# Minibinder mutations against transcription elongation factor GreB

The target is transcription elongation factor GreB from Cytophagales.

Target sequence: MSRAFVKEDNAGEPPIIPQRPALPPGATNYITPQGLTQLKEELALLEAERAQTEANHEDEANRTRQLTILNAQLSALTQRLASARVIDPQTQPSDEVRFGATVELQTISGGKKNMKRLLTIVGVDEASIMENKIAFVAPLARAVIGAKVGQTVLLQMGKVAETVKVASVTYKR

Starting binder: SSLREILFEFAKEWLKEVPPNGGTPREGAKEMLEAWLEMFGIPGPPERLRRRFERIADEAYREALAEYLEEQRRRQ

Computed backbone of the complex, before any changes:
Amino acid sequence: MSRAFVKEDNAGEPPIIPQRPALPPGATNYITPQGLTQLKEELALLEAERAQTEANHEDEANRTRQLTILNAQLSALTQRLASARVIDPQTQPSDEVRFGATVELQTISGGKKNMKRLLTIVGVDEASIMENKIAFVAPLARAVIGAKVGQTVLLQMGKVAETVKVASVTYKR
Amino acid sequence: SSLREILFEFAKEWLKEVPPNGGTPREGAKEMLEAWLEMFGIPGPPERLRRRFERIADEAYREALAEYLEEQRRRQ
């Protein structure tokens, strides 16, 4: 009866499930120690939310809809945790941009000369423009990975080309 | 530097390569924002932040456009 659409008595359509940031096929799921902690905290919060939703029978259609969303989110997060490869920033080379680096870029041309920006190269689940954290798979990160302190790098942003210098590389504890 | 300052400086360089060409300023600002976000691997602004990013980009683009148009008049 309910097998055709297990929530069809009042759902109509499948819920829209928030997707995790993409990890390209074949990419290693690098993550910082802080990122791993954040994923574990997210897991605990989703598990608690699922338990609360399971216990709430005020609206059975909404309960079923929310459990569908939460179970999908927990499945995706569990898969992401299972594939995680933790890279401690302190094991990285001190003078070269690698995963976990905080990089200071200084504009040489194609922007405001001598403008400085900080960015931190992190896992896909850790990316945050507002915190200047960039996924290691992002074009900006790929452009600077492998560069040494003092090296210039070309950033192609659509039709705008900017040349920057890697002014410093640091790795946080 | 604030996001608005970063986008304003980017918009000045953007207008040198993608001058206003019959479209509205809002359309130009959106095109610029998409190009900028591509560098961060984001196919578009996160849904709950979309309005904020578009508003900041529109403001930054319009300010840069005003400077661009003034410079074009001065060159004539």

Every structure here, and every gain, loss or lack of change in binding, is computed rather than measured.

## Design 1: M39V and R52V

With M39V and R52V, predicted binding is much weaker than at the start. Binder M39, in helix 2, lies against target P139, L140 and M157. Valine keeps the backbone hydrogen bond to L140 but packs only against M157, and the binder shifts. In helix 3, V52 loses a faint contact with target M130. Valine may be too short at 39, though either mutation could be responsible.

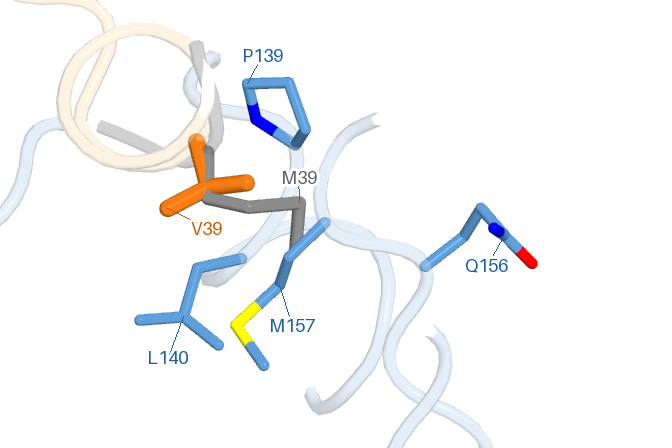
M39V beside target P139, L140, Q156 and M157, with the old side chain gray, the new one orange and target residues blue. Dashes in these pictures mark polar contacts in a single prediction; only those that persist from model to model count as bonds in the text.

## Design 2: F10W and M39L

The F10W and M39L design is expected to be a weaker binder than the start. In helix 1, W10 retains target M157 and V160, although binder E13 loses V160. L39 keeps the hydrogen bond but stops packing against target P139 and L140, suggesting that this hydrophobic patch is selective about shape.

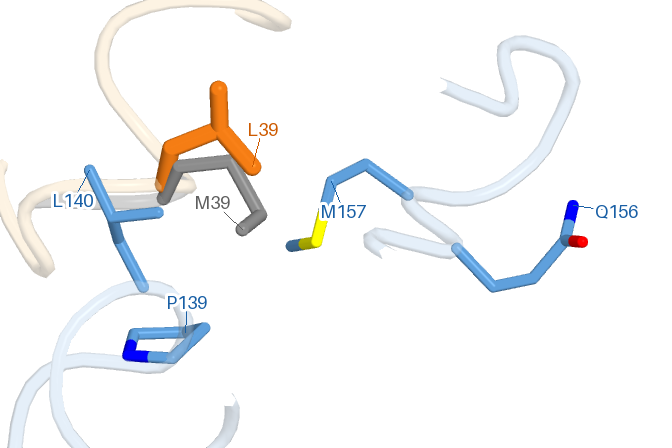
M39L with target P139, L140, Q156 and M157.

## Design 3: F10I and E13A

F10I and E13A make predicted binding much weaker. Binder F10 rests on target M157 and V160, and E13 on target G110, G111 and V160. Neither smaller replacement holds a steady contact. The binder moves, and its E17 and V18 leave target K159, so helix 1 probably needs these longer side chains to stay seated.

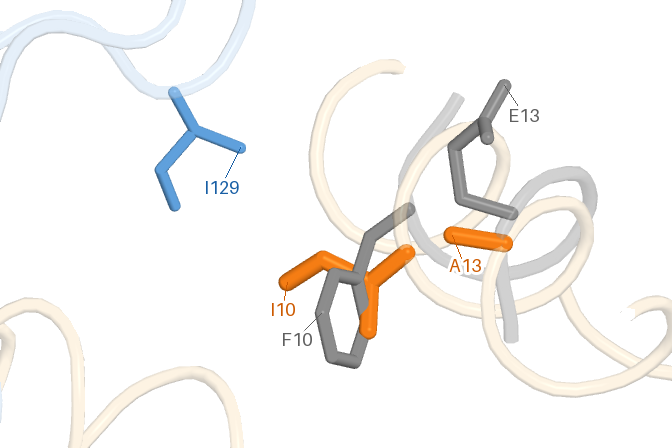
F10I and E13A with target I129, the old binder superimposed on the new pose.

## Design 4: W14Y and M39G

Predicted binding is far weaker with W14Y and M39G. In helix 1, Y14 still meets target V160. Glycine has no side chain to cover the hydrophobic patch, leaving only the backbone hydrogen bond to target L140. That bond seems insufficient to hold the pose: the binder shifts, and its E13 and V18 lose target V160 and K159, respectively.

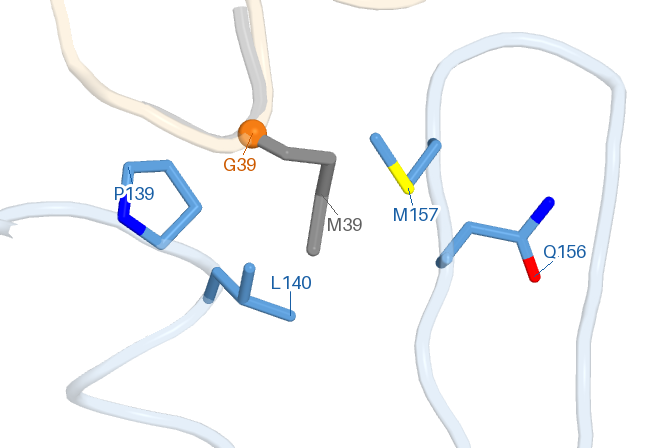
M39G beside target P139, L140, Q156 and M157.

## Design 5: A35P and F40M

A35P and F40M, both in helix 2, give stronger predicted binding, and this becomes the running best. Proline reaches target M157 and G158, where alanine had no steady contact. M40 keeps target I129 and L140 but gives up I134. Binder L3 and R52 also settle against target M130, and binder M39 adds target L155. The broader packing plausibly explains the gain, though neither mutation can be credited alone.

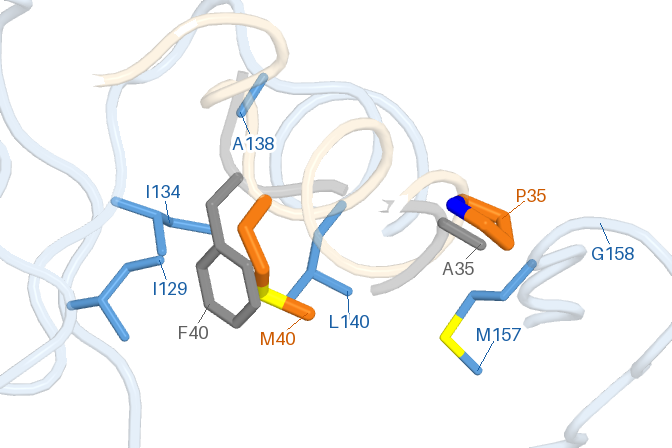
A35P and F40M among target I129, I134, A138, L140, M157 and G158.

## Design 6: S1F and P35K

Adding S1F and P35K to the running best makes predicted binding much weaker. At the N-terminus, serine grazes target M115 and K116, whereas phenylalanine packs against M115. K35 loses target G158 and only skims M157, perhaps because a charged side chain suits that nonpolar spot poorly. Binder V18 and F1's distant neighbor on the interface, M39, also lose target K159 and Q156, respectively.

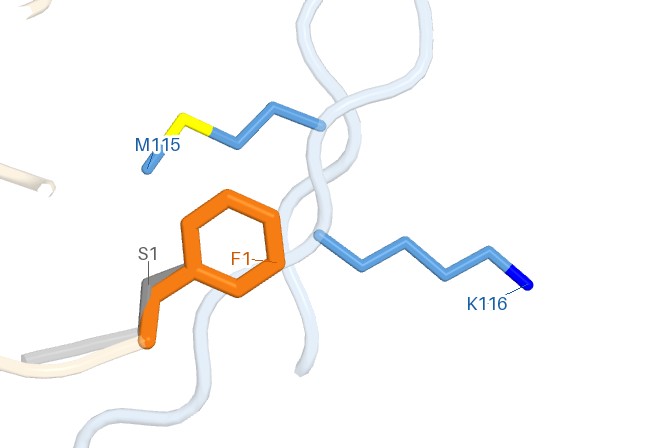
S1F next to target M115 and K116.

## Design 7: E38I and M40L

E38I and M40L leave predicted binding about the same, so neither is kept. Binder position 38, in helix 2, only brushes target P139 with either side chain. L40 retains target I129 but loses L140, and binder P35 loses target M157. Position 40 appears to accept several hydrophobic shapes.

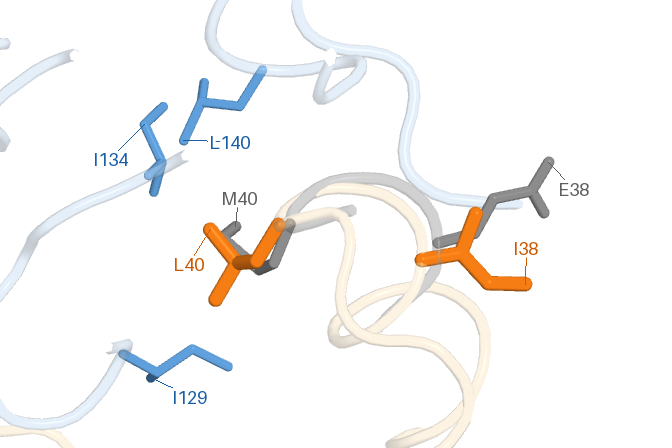
E38I and M40L with target I129, I134 and L140.

## Design 8: S1Q and I42V

With S1Q and I42V, the design is expected to be a much weaker binder. Q1 just grazes target K116, and V42, in the loop after helix 2, meets target I129 as isoleucine did. Those small differences explain little. Losses elsewhere may matter more: binder E13, E17 and M40 separate from target V160, K159 and I129, respectively.

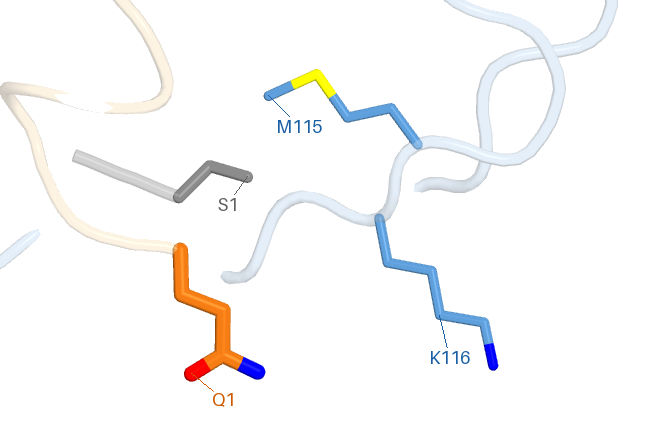
S1Q beside target M115 and K116.

## Design 9: S1R and R52F

S1R and R52F yield far weaker predicted binding. They replace a small residue near target M115 and K116 and an arginine resting on target M130. The variant cannot be placed reliably, so its contacts are unknown. Crowding at the binder's N-terminus is one possibility, consistent with the phenylalanine and glutamine designs.

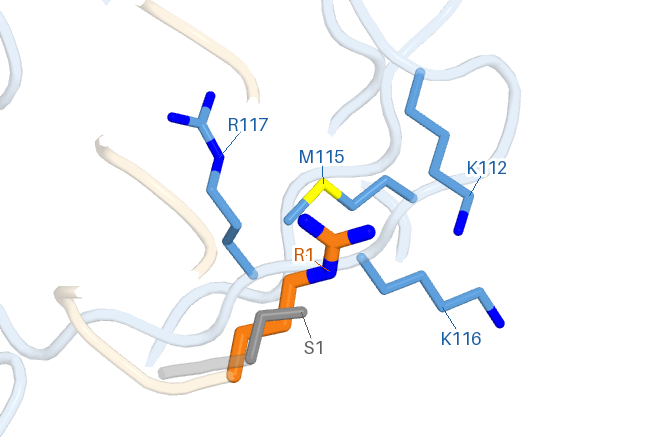
S1R superimposed on the earlier design's pose, with target K112, M115, K116 and R117.

## Design 10: M39I and R52L

Predicted binding is much weaker after M39I and R52L. In the running best, M39 spans target P139, L140, L155, Q156 and M157, while R52 meets target M130. No reliable binding mode emerges to show what changes. Each replacement of R52 has accompanied a large drop, which implicates it without isolating it.

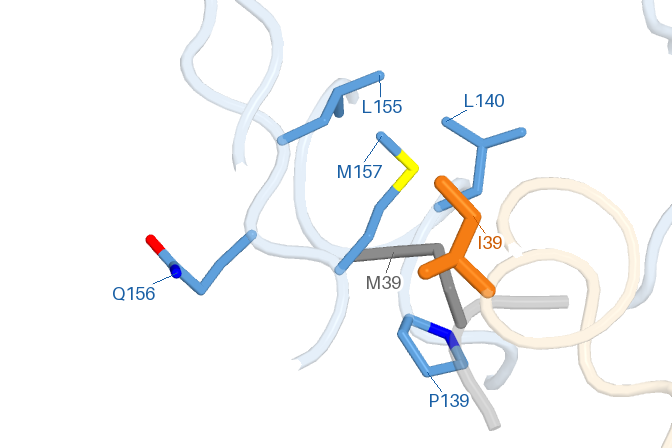
M39I with target P139, L140, L155, Q156 and M157.

## Design 11: L3V and E34R

The L3V and E34R design is expected to be a stronger binder, and both mutations carry forward. In helix 1, V3 touches target I129 as well as leucine's partner, M130. Binder I56 also gains target M130, although binder V18 loses target K159. Valine may let this hydrophobic cluster fit more snugly. Position 34, in helix 2, has no steady target contact before or after, so any contribution from it is unexplained.

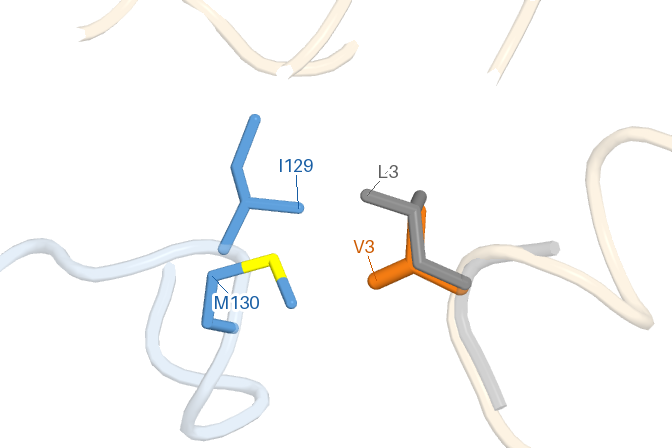
L3V beside target I129 and M130.

## Design 12: E9A and W14F

E9A and W14F weaken predicted binding relative to the new running best. In helix 1, A9 keeps target M115 but loses K112, whose positive charge probably suits glutamate. F14 preserves the contact with target V160. Binder S1 gains target M115, but binder P35 and I56 lose target G158 and M130, respectively.

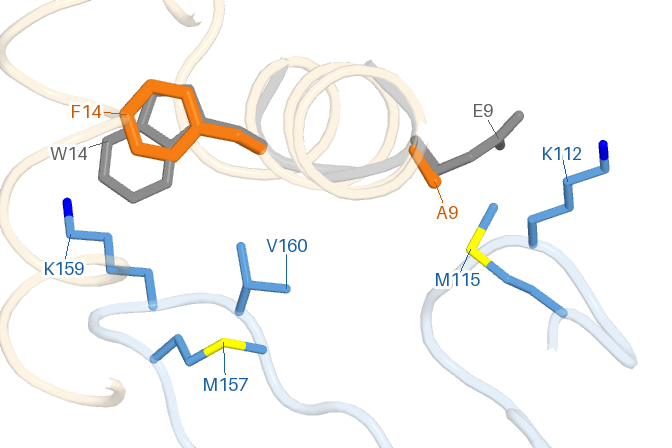
E9A and W14F with target K112, M115, M157, K159 and V160.

## Design 13: G41E and F53D

Predicted binding is essentially unchanged by G41E and F53D, and the running best stands. In helix 3, F53 covers target I129 and M130, whereas aspartate scarcely reaches M130. Loop residue 41 goes from skimming target A138 and P139 to packing against I129, while binder I42 moves from I129 to target A22, V124 and A135. The rearranged loop may offset the lost ring.

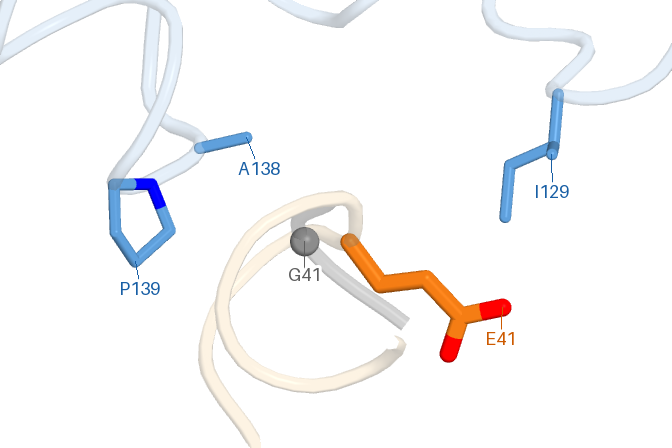
G41E near target I129, A138 and P139.

## Design 14: E13P and E38Y

E13P with E38Y makes predicted binding far weaker. Binder E13 had lain against target G110, G111 and V160, while E38 hardly reached target P139. The variant has no trustworthy pose. Proline lacks a backbone NH and could disrupt helix 1 here, though the tyrosine may also contribute.

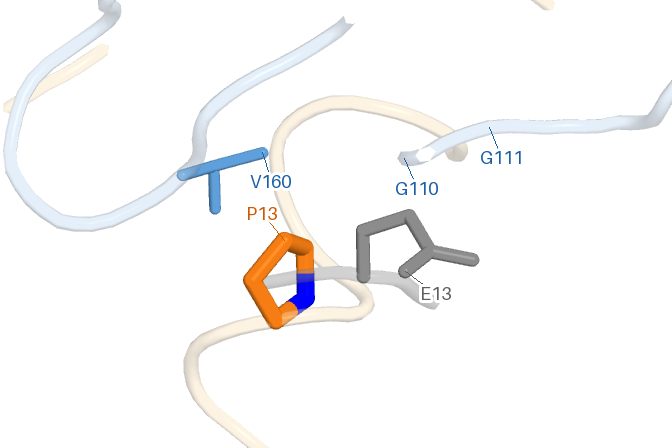
E13P overlaid on the earlier design's pose, with target G110, G111 and V160.

## Design 15: V3F and E9K

V3F and E9K are expected to produce a much weaker binder. F3 still contacts target I129 and M130, but K9 loses target K112 and keeps only M115. Binder S1 loses its hydrogen bond to the target K116 backbone, and binder I6 and E13 leave target R117 and G110. Repulsion between lysines, extra bulk at position 3, or both may unsettle helix 1.

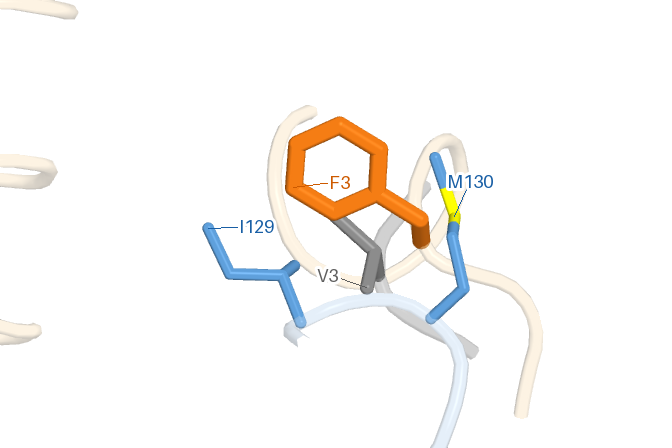
V3F beside target I129 and M130.

## Design 16: M39I and F53Y

With M39I and F53Y, predicted binding stays about level, and neither is retained. I39 keeps the hydrogen bond and all of methionine's packing partners except target Q156. Y53 covers target I129 and M130 as phenylalanine does. Isoleucine is tolerated here, which points toward R52L as the trouble in design 10, although the backgrounds differ.

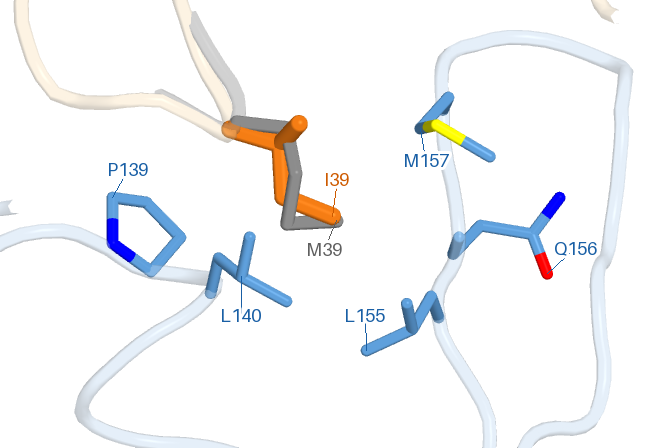
M39I among target P139, L140, L155, Q156 and M157.

## Design 17: M39F and I42M

Predicted binding is stronger with M39F and I42M, making this the running best. F39 keeps target P139, L140, L155, Q156 and M157, plus the backbone hydrogen bond. M42 stays on target I129, while binder P35 loses target M157 and G158. The contacts alone do not explain the gain. The rigid ring may fill its patch better, or flexible methionine may fit I129 more closely.

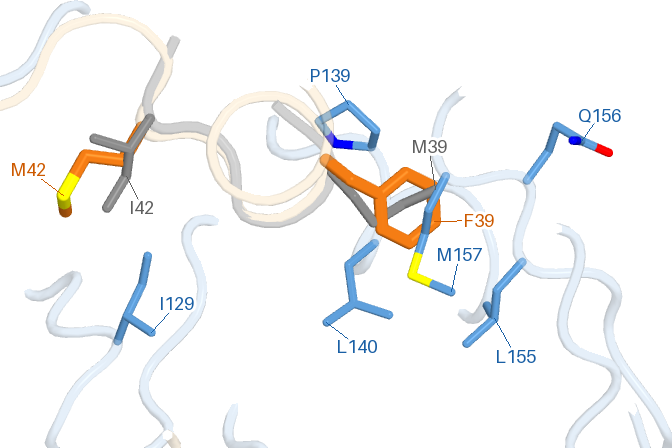
M39F and I42M with target I129, P139, L140, L155, Q156 and M157.

## Design 18: V3L and M42E

V3L and M42E have little net effect on predicted binding and are not kept. L3 holds target M130 but loses I129, and binder I56 leaves M130. E42 still meets target I129, presumably through its methylene groups. Binder E5 gains a salt bridge with target K112 and, along with binder S1, packs against target M115, which may compensate.

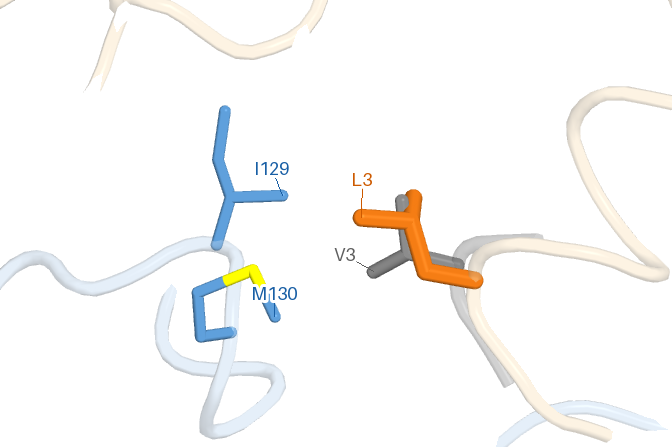
V3L next to target I129 and M130.

## The overall best and what GreB wants

Design 17 is the overall best, with much stronger predicted binding than the start. It carries L3V, E34R, A35P, M39F, F40M and I42M.

Final binder: SSVREILFEFAKEWLKEVPPNGGTPREGAKEMLRPWLEFMGMPGPPERLRRRFERIADEAYREALAEYLEEQRRRQ

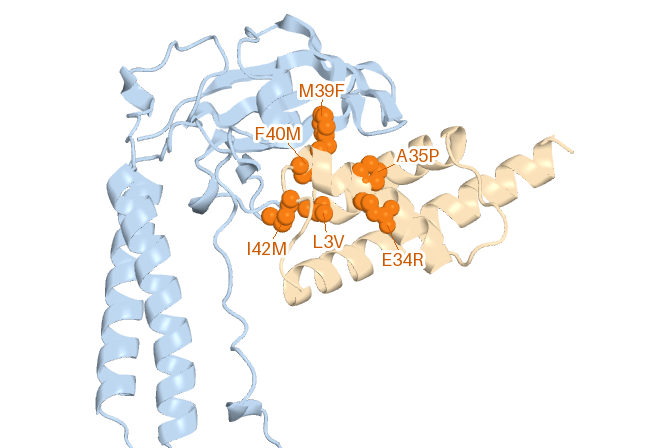
The final complex, with the target pale blue, the binder pale orange and side chains that differ from the start as orange spheres.

The predictions favor a large hydrophobic residue at binder position 39, such as phenylalanine, covering target P139, L140 and L155 through M157 while its backbone bonds to L140. Around target I129 and M130, they favor binder V3, W36, M40, M42, F53 and I56, together with R52. Positions 42 and 53 can accept an acidic residue in some combinations.

Along helix 1, the favored pattern is aromatic residues at 10 and 14 against target V160, glutamate at 9 beside target K112, and glutamate at 13 against target G110 and G111.

Because the mutations come in pairs, individual preferences remain inferences. With that caveat, the predictions argue against enlarging binder S1, replacing E9, F10, E13 or R52, putting lysine at 35, or using glycine, valine or leucine at 39.